Designing a nanobody against CutA, one trial at a time

The target is the cation tolerance protein CutA from unclassified Theionarchaea: MTCGSKEEADTIAKTLLEHRLIACANIFPVSSVYIWKGTVEESQEYSAFMKTEKGKVTSVIEEVKRLHSYEVPDIVEIPLGEGFEPFFQWISEVVQ

The starting binder is a nanobody: QVQLVETGGGLVQAGGSLRLSCAASGSISSLKLVGWFRQAPGKEREFVATIILKIGVTYYADSVKGRFTISRDNGKNMVYLQMHSLKPEDTAIYYCAAAHGAPRPGHIEYDYWGQGTQVTVSS

Structure prediction before any mutation:
């Protein structure tokens, strides 16, 4: 998920945490480069990695769509492979 | 469609305060953003403030930070601009504008505009 400001990213992530839709979010600044009306533009944005379980993904997408200022926000799932099992267990416990 | 009506403009002395109101009506459920813009005579319209309706996150032009506060009342479909410490350079027609969302980062194209309300700050 990417937002135009840190405040937007923080507020959306905290709302998802309060609703138990995610276990945590990692928020970091990014430099975005894109085409706008035929020209290459650059802006500073904030991205978030949000950790949750597969059963929550649709609810996360719907809630971010509702809260986000962008008409078409970049909400994508990244399926995980193998990982540290106690961390996965913690995620599952938090989002219950 | 969406209709926006501004109220609360008027004449005020420098250092004074005013509160502008924007009433939204029509098909408003899909609006994501409401903002205030102003236009002084002979100048281009400039951004003042905006609010993300669902989460209450606000953005301000540097020239008004610390003096102006944008807020909303979801139950009344109202957005407010509270102005303090007004200066003669704040004299302008103030417009309320609304959008269904930003098409890209930093690019908010406002779809609906009010008629404007005059704010005049005397020295």
């Amino acid at each position: 998920m990417t937002c135009g400001s840190k405040e937007e990213a923080d507020t959306i992530a905290k709302t998802l945490l309060e609703h138990r839709l995610i276990a945590c979010a990692n928020i970091f600044p990014v430099s975005s480069v894109y085409i706008w009306k035929g020209t290459v533009e650059e802006s500073q944005e904030y991205s978030a990695f949000m950790k949750t379980e597969k059963g929550k993904v649709t609810s996360v997408i719907e809630e971010v769509k509702r809260l986000h200022s962008y008409e078409v926000p970049d909400i994508v799932e990244i399926p995980l492979g193998e990982g540290f099992e106690p961390f996965f267990q913690w995620i599952s416990e938090v989002v219950q | 469609q969406v209709q926006l009506v501004e109220t609360g403009g008027g004449l005020v002395q420098a250092g004074g305060s005013l509160r502008l109101s924007c009433a939204a009506s029509g098909s408003i459920s899909s609006l994501k953003l409401v903002g205030w813009f102003r236009q002084a005579p002979g100048k281009e319209r400039e951004f003042v403030a905006t609010i993300i309706l669902k989460i209450g996150v606000t953005y301000y032009a540097d020239s008004v930070k610390g003096r102006f506060t944008i807020s909303r009342d979801n139950g009344k479909n109202m957005v407010y601009l509270q102005m303090h410490s007004l200066k003669p350079e704040d004299t302008a027609i103030y417009y309320c504008a609304a959008a269904h969302g930003a098409p890209r980062p930093g690019h908010i194209e406002y779809d609906y505009w009010g008629q404007g309300t005059q704010v005049t700050v005397s020295s």

The site on CutA includes helix residues such as Glu8, Thr11 and Leu67, a loop from His68 to Glu71, and strands carrying Tyr34 and Trp36. Numbering runs sequentially along each chain, without an antibody scheme. All structures and binding outcomes here are predictions, with no measurements behind them. Each trial swaps binder residues in the best design so far, called the template, and is compared with it.

Q: What happens when Ile52 to Asn is made in CDR2?

A: Predicted affinity rises, and Asn52 enters the template. Isoleucine rested against the target's Glu8 and Ser69, whereas asparagine hydrogen-bonds to Ser69 and the backbone of Leu67. A small amide probably suits these polar groups better than a hydrocarbon does.

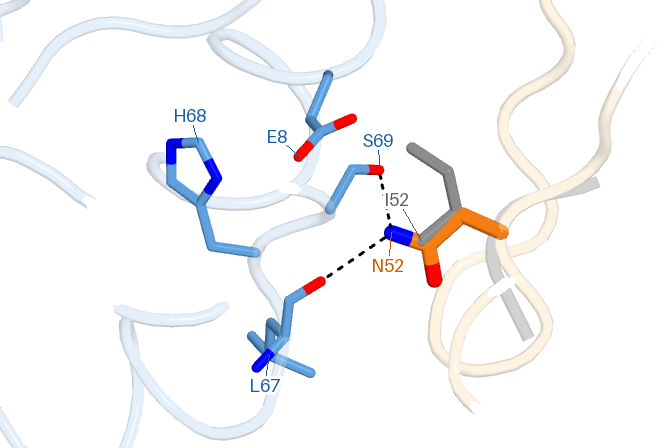
Ile52 to Asn near the target's Glu8, Leu67 and Ser69, with the old side chain gray, the new one orange and target residues blue. Throughout, dashed lines are the polar contacts of just the one model drawn; the discussion ignores those that don't recur across predictions.

Q: How does Ala102 to Gly fare in CDR3?

A: Predicted binding is reduced, so alanine stays. Both residues make backbone hydrogen bonds with the target's Ser69 and Glu71. Glycine may make the loop more flexible and costlier to hold in place. Elsewhere, binder Asn52 loses its bond to target Ser69.

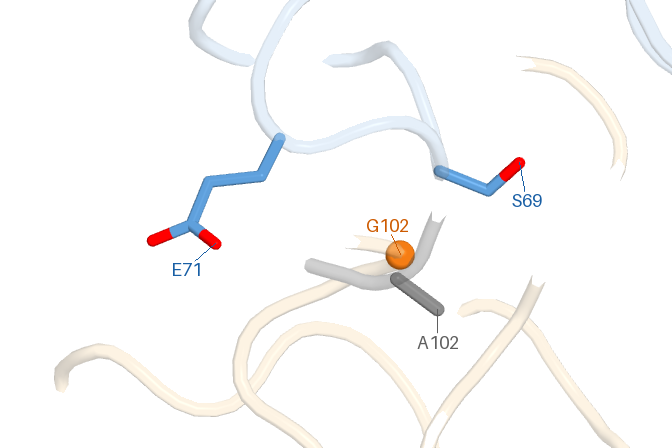
Ala102 to Gly beside the target's Ser69 and Glu71.

Q: What about Pro103 to Phe, also in CDR3?

A: Predicted binding is essentially unchanged, and the template keeps proline. Proline touches the target's Trp36, while phenylalanine reaches Tyr34 too. The extra aromatic contact may be offset by hydrogen bonds lost at binder Asn52 and Tyr59.

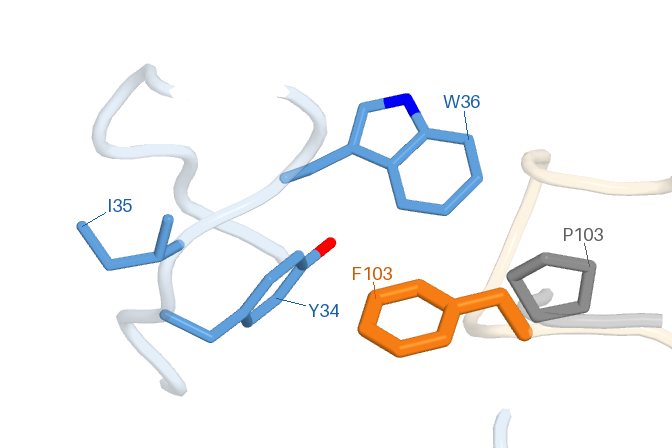
Pro103 to Phe with the target's Tyr34 and Trp36.

Q: What comes of combining Lys32 to Met and Leu33 to Phe in CDR1 with Pro105 to Ala and His107 to Leu in CDR3?

A: Predicted affinity falls sharply, and the set is dropped. The binder can no longer be placed reliably. In the template, Lys32 bonds to the target backbone at Lys65, His68 and Tyr70, and His107 to target Glu41; Leu33 and Pro105 touch target Ser69 and Tyr70, respectively. Methionine and leucine cannot replace those bonds, but no single swap can be blamed.

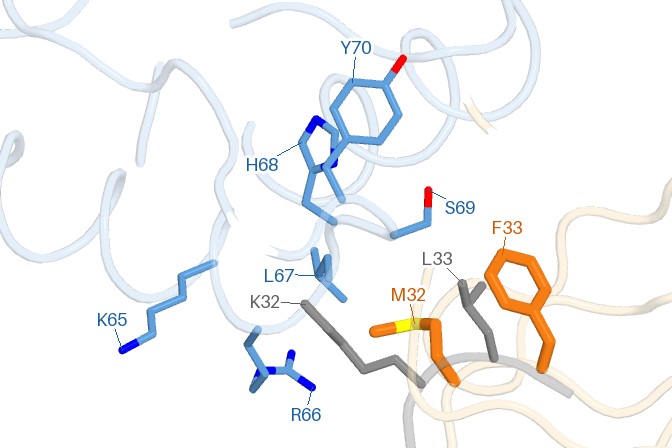
Lys32 to Met and Leu33 to Phe by target residues Lys65 through Tyr70.

Q: Does Lys54 to Arg in CDR2 make a difference?

A: Predicted affinity holds about level, so lysine remains. Both side chains lie against the target's Leu67. Arginine adds a hydrogen bond to the backbone of target Arg66 but also sits near that residue's positive charge, and the effects may cancel.

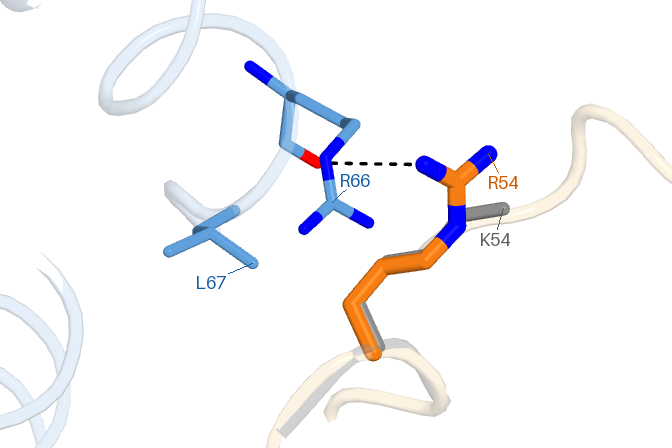
Lys54 to Arg next to the target's Arg66 and Leu67.

Q: How does position 52 respond to Asn52 to Lys?

A: Predicted affinity decreases steeply, and asparagine is kept. The modelled complex is too uncertain to show new contacts. A long, charged lysine plausibly cannot fit where the short amide bonds to the target's Leu67 and Ser69.

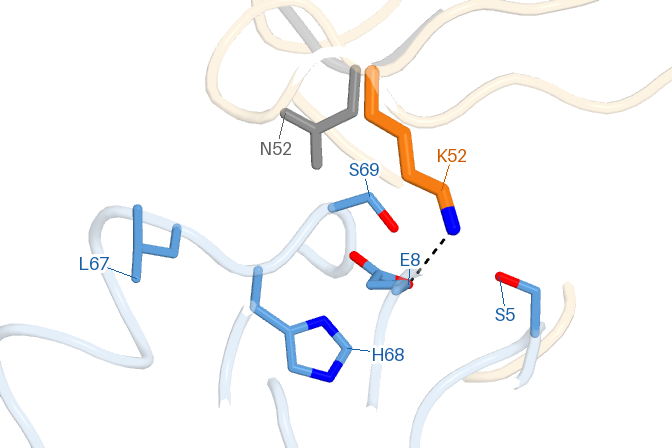
Asn52 to Lys near the target's Glu8, Leu67 and Ser69.

Q: What if Asn52 to Ile, Lys54 to Arg, Pro105 to Val and Gly106 to Glu come together?

A: Predicted affinity is lower, and the template stands. Ile52 trades asparagine's hydrogen bonds for simple contact with the target's Glu8 and Ser69. Arg54 lies against target Arg66 and Leu67, Val105 leaves target Tyr70 and only grazes Ser69, and position 106 still has no lasting partner. Undoing the first trial's gain is a likely cause, though the other swaps may contribute.

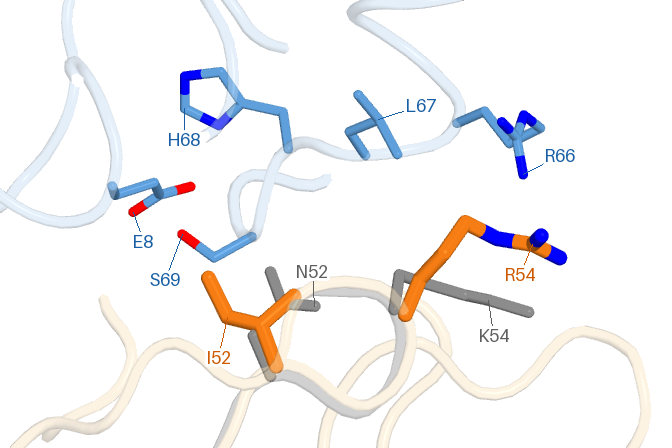
Asn52 to Ile and Lys54 to Arg near the target's Glu8, Arg66, Leu67 and Ser69.

Q: What is the effect of Val57 to Ser in CDR2?

A: Predicted binding is greatly reduced, so valine stays. With serine, no dependable binding arrangement emerges. Valine sits against the target's helical Glu7 and Glu8. Glutamates have nonpolar stems beneath their charged tips, and a small polar serine probably covers these poorly.

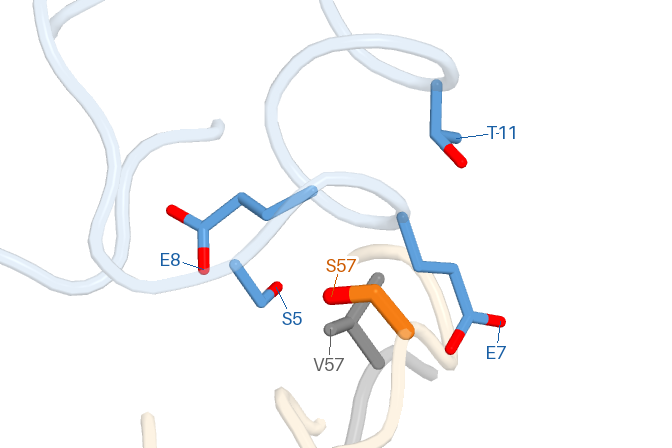
Val57 to Ser by the target's Glu7, Glu8 and Thr11.

Q: How do Leu33 to Phe, Ile55 to Val, Tyr59 to Val and Ala102 to Phe do as a group?

A: Predicted affinity is far lower, and none is kept. The binder's position becomes uncertain. In the template, Ile55 fits against the target's Glu8, Thr11 and Leu67, Tyr59 bonds to target Ser5 and Glu8, and Leu33 and Ala102 both meet target Ser69. The valines may leave gaps and the phenylalanines may crowd the loop, but these effects cannot be separated.

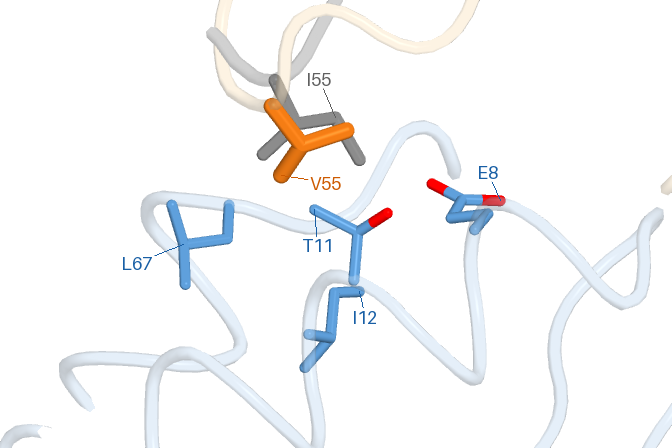
Ile55 to Val among the target's Glu8, Thr11, Ile12 and Leu67.

Q: Where does Tyr59 to His, in CDR2, lead?

A: Predicted affinity falls, so tyrosine remains. Tyrosine lies against the target's Gly4 and Ser5 and hydrogen-bonds to Ser5 and Glu8, while histidine keeps no steady contact. Its ring is probably too short to reach.

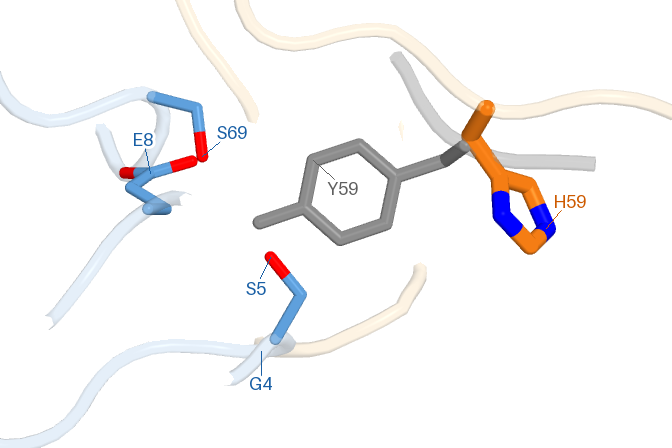
Tyr59 to His near the target's Gly4, Ser5 and Glu8.

Q: What does Pro105 to Val do by itself?

A: Predicted affinity increases, and Val105 joins the template. Proline leaned on the target's Tyr70, whereas valine merely brushes Ser69 and Tyr70. The contacts do not explain the gain; removing proline's backbone constraint might let CDR3 settle more comfortably.

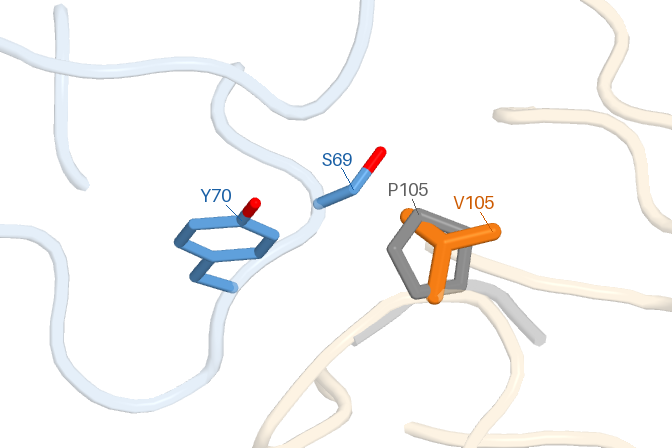
Pro105 to Val beside the target's Ser69 and Tyr70.

Q: And Lys32 to Gln, in CDR1?

A: Predicted affinity decreases, so lysine is retained. Lysine bonds to the target backbone at Lys65 and His68; glutamine does so at Arg66, Leu67 and His68. These residues lie where a helix ends, leaving carbonyl oxygens exposed, and a positive charge probably suits them better than a neutral amide.

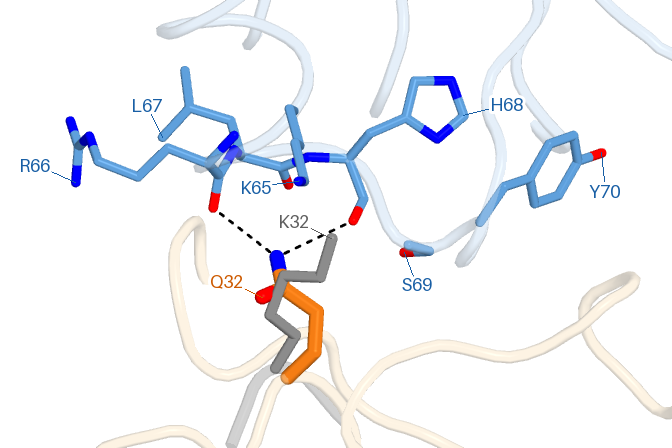
Lys32 to Gln by target residues Lys65 through Tyr70.

Q: What results from Lys54 to Arg, Pro103 to Phe, Gly106 to Glu and Glu109 to Asp together?

A: Predicted binding is improved, and all four enter the template. Arg54 again adds a bond to the backbone of target Arg66, and Phe103 spans target Tyr34 and Trp36. Glu106, like glycine, finds no steady partner. In CDR3, Asp109 keeps glutamate's contact with target Trp36 but loses its salt bridge to Lys37. Arg54 and Phe103 each made little difference alone on an earlier template, so the credit belongs to the set.

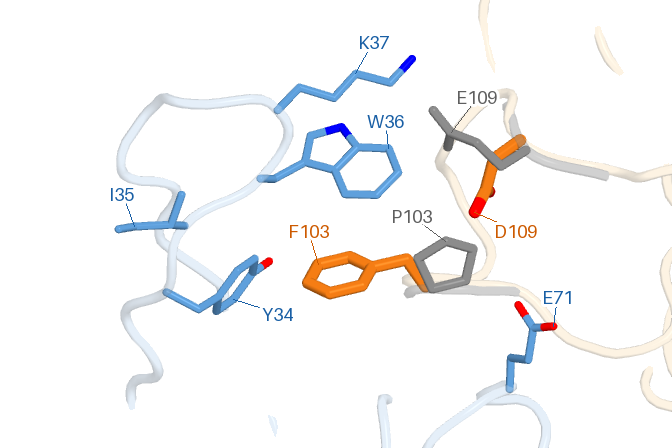
Pro103 to Phe and Glu109 to Asp near the target's Tyr34, Trp36 and Lys37.

Q: How does Tyr59 to Asn turn out?

A: Predicted affinity is much lower, and tyrosine stays. Asparagine can form hydrogen bonds, yet it holds none of tyrosine's contacts with the target's Gly4, Ser5 and Glu8. Polarity without reach appears insufficient.

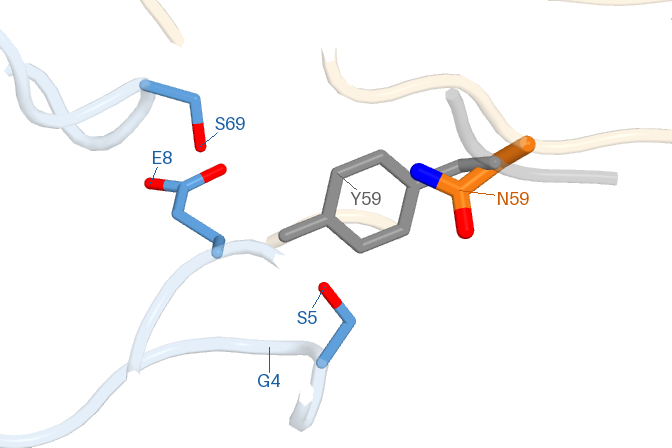
Tyr59 to Asn near the target's Gly4, Ser5 and Glu8.

Q: What about Tyr59 to Lys?

A: Here too predicted affinity falls a long way, leaving the template as it is. Lysine is long and could in principle pair with the target's Glu8, but it makes no lasting contact. Together, the swaps at 59 suggest that this spot needs tyrosine's combination of a broad, rigid ring and a hydroxyl at the tip.

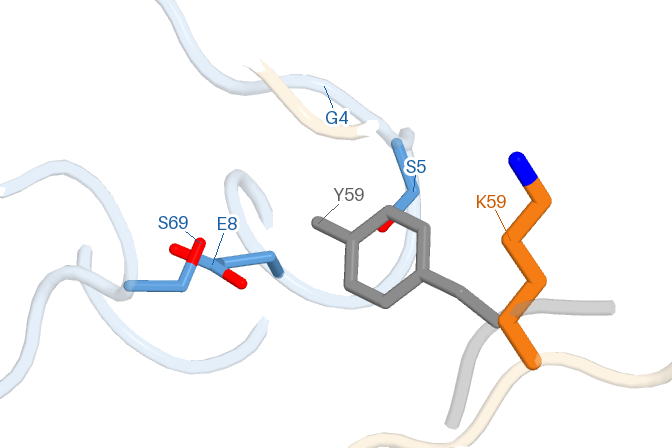
Tyr59 to Lys near the target's Gly4, Ser5 and Glu8.

Q: What follows from Leu33 to Val in CDR1?

A: Predicted binding is reduced, and leucine is kept. Both residues touch the target's Ser69, but with valine, binder Asn52 loses its bond to that serine. Leucine may fill this corner better, although the same bond vanished in the Pro103 trial without a net cost.

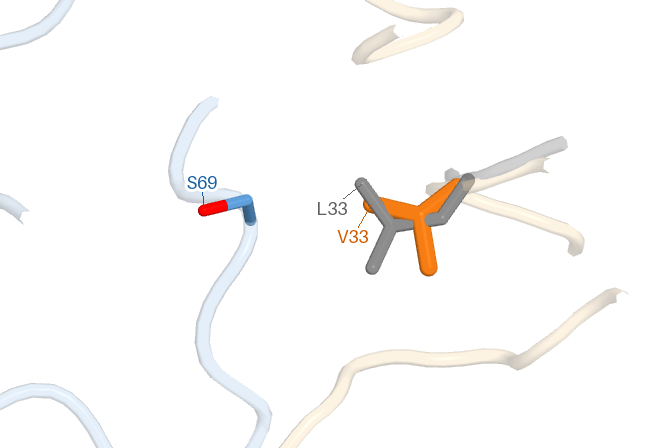
Leu33 to Val beside the target's Ser69.

The best design carries Ile52 to Asn, Lys54 to Arg, Pro103 to Phe, Pro105 to Val, Gly106 to Glu and Glu109 to Asp. Its predicted affinity is far higher than the start's, though the modelled interface is only moderately certain.

Its sequence is: QVQLVETGGGLVQAGGSLRLSCAASGSISSLKLVGWFRQAPGKEREFVATINLRIGVTYYADSVKGRFTISRDNGKNMVYLQMHSLKPEDTAIYYCAAAHGAFRVEHIDYDYWGQGTQVTVSS

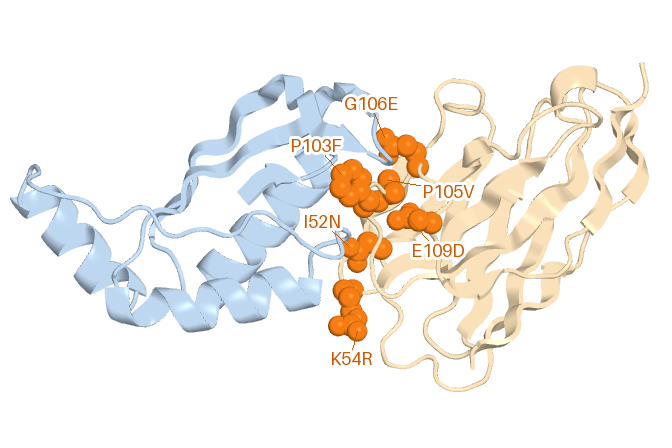
The final complex, with the target pale blue, the binder pale orange and the side chains that differ from the start as orange spheres.

Around the target's Lys65 to Glu71, the predictions favor a positive lysine at binder position 32, leucine at 33, a small amide at 52 and alanine over glycine at 102. Along the target's Gly4 to Thr11, they favor nonpolar valine at 57 and tyrosine at 59, with Ile55 alongside, though it was never changed alone. The target's Tyr34 and Trp36 accept an aromatic ring at 103, while binder Arg104 and His107 reach target Glu45 and Glu41. Valine is preferred to proline at 105, for unclear reasons. The predictions argue against lysine or isoleucine at 52, glutamine at 32, shrinking 33 or 57, and giving up the tyrosine at 59.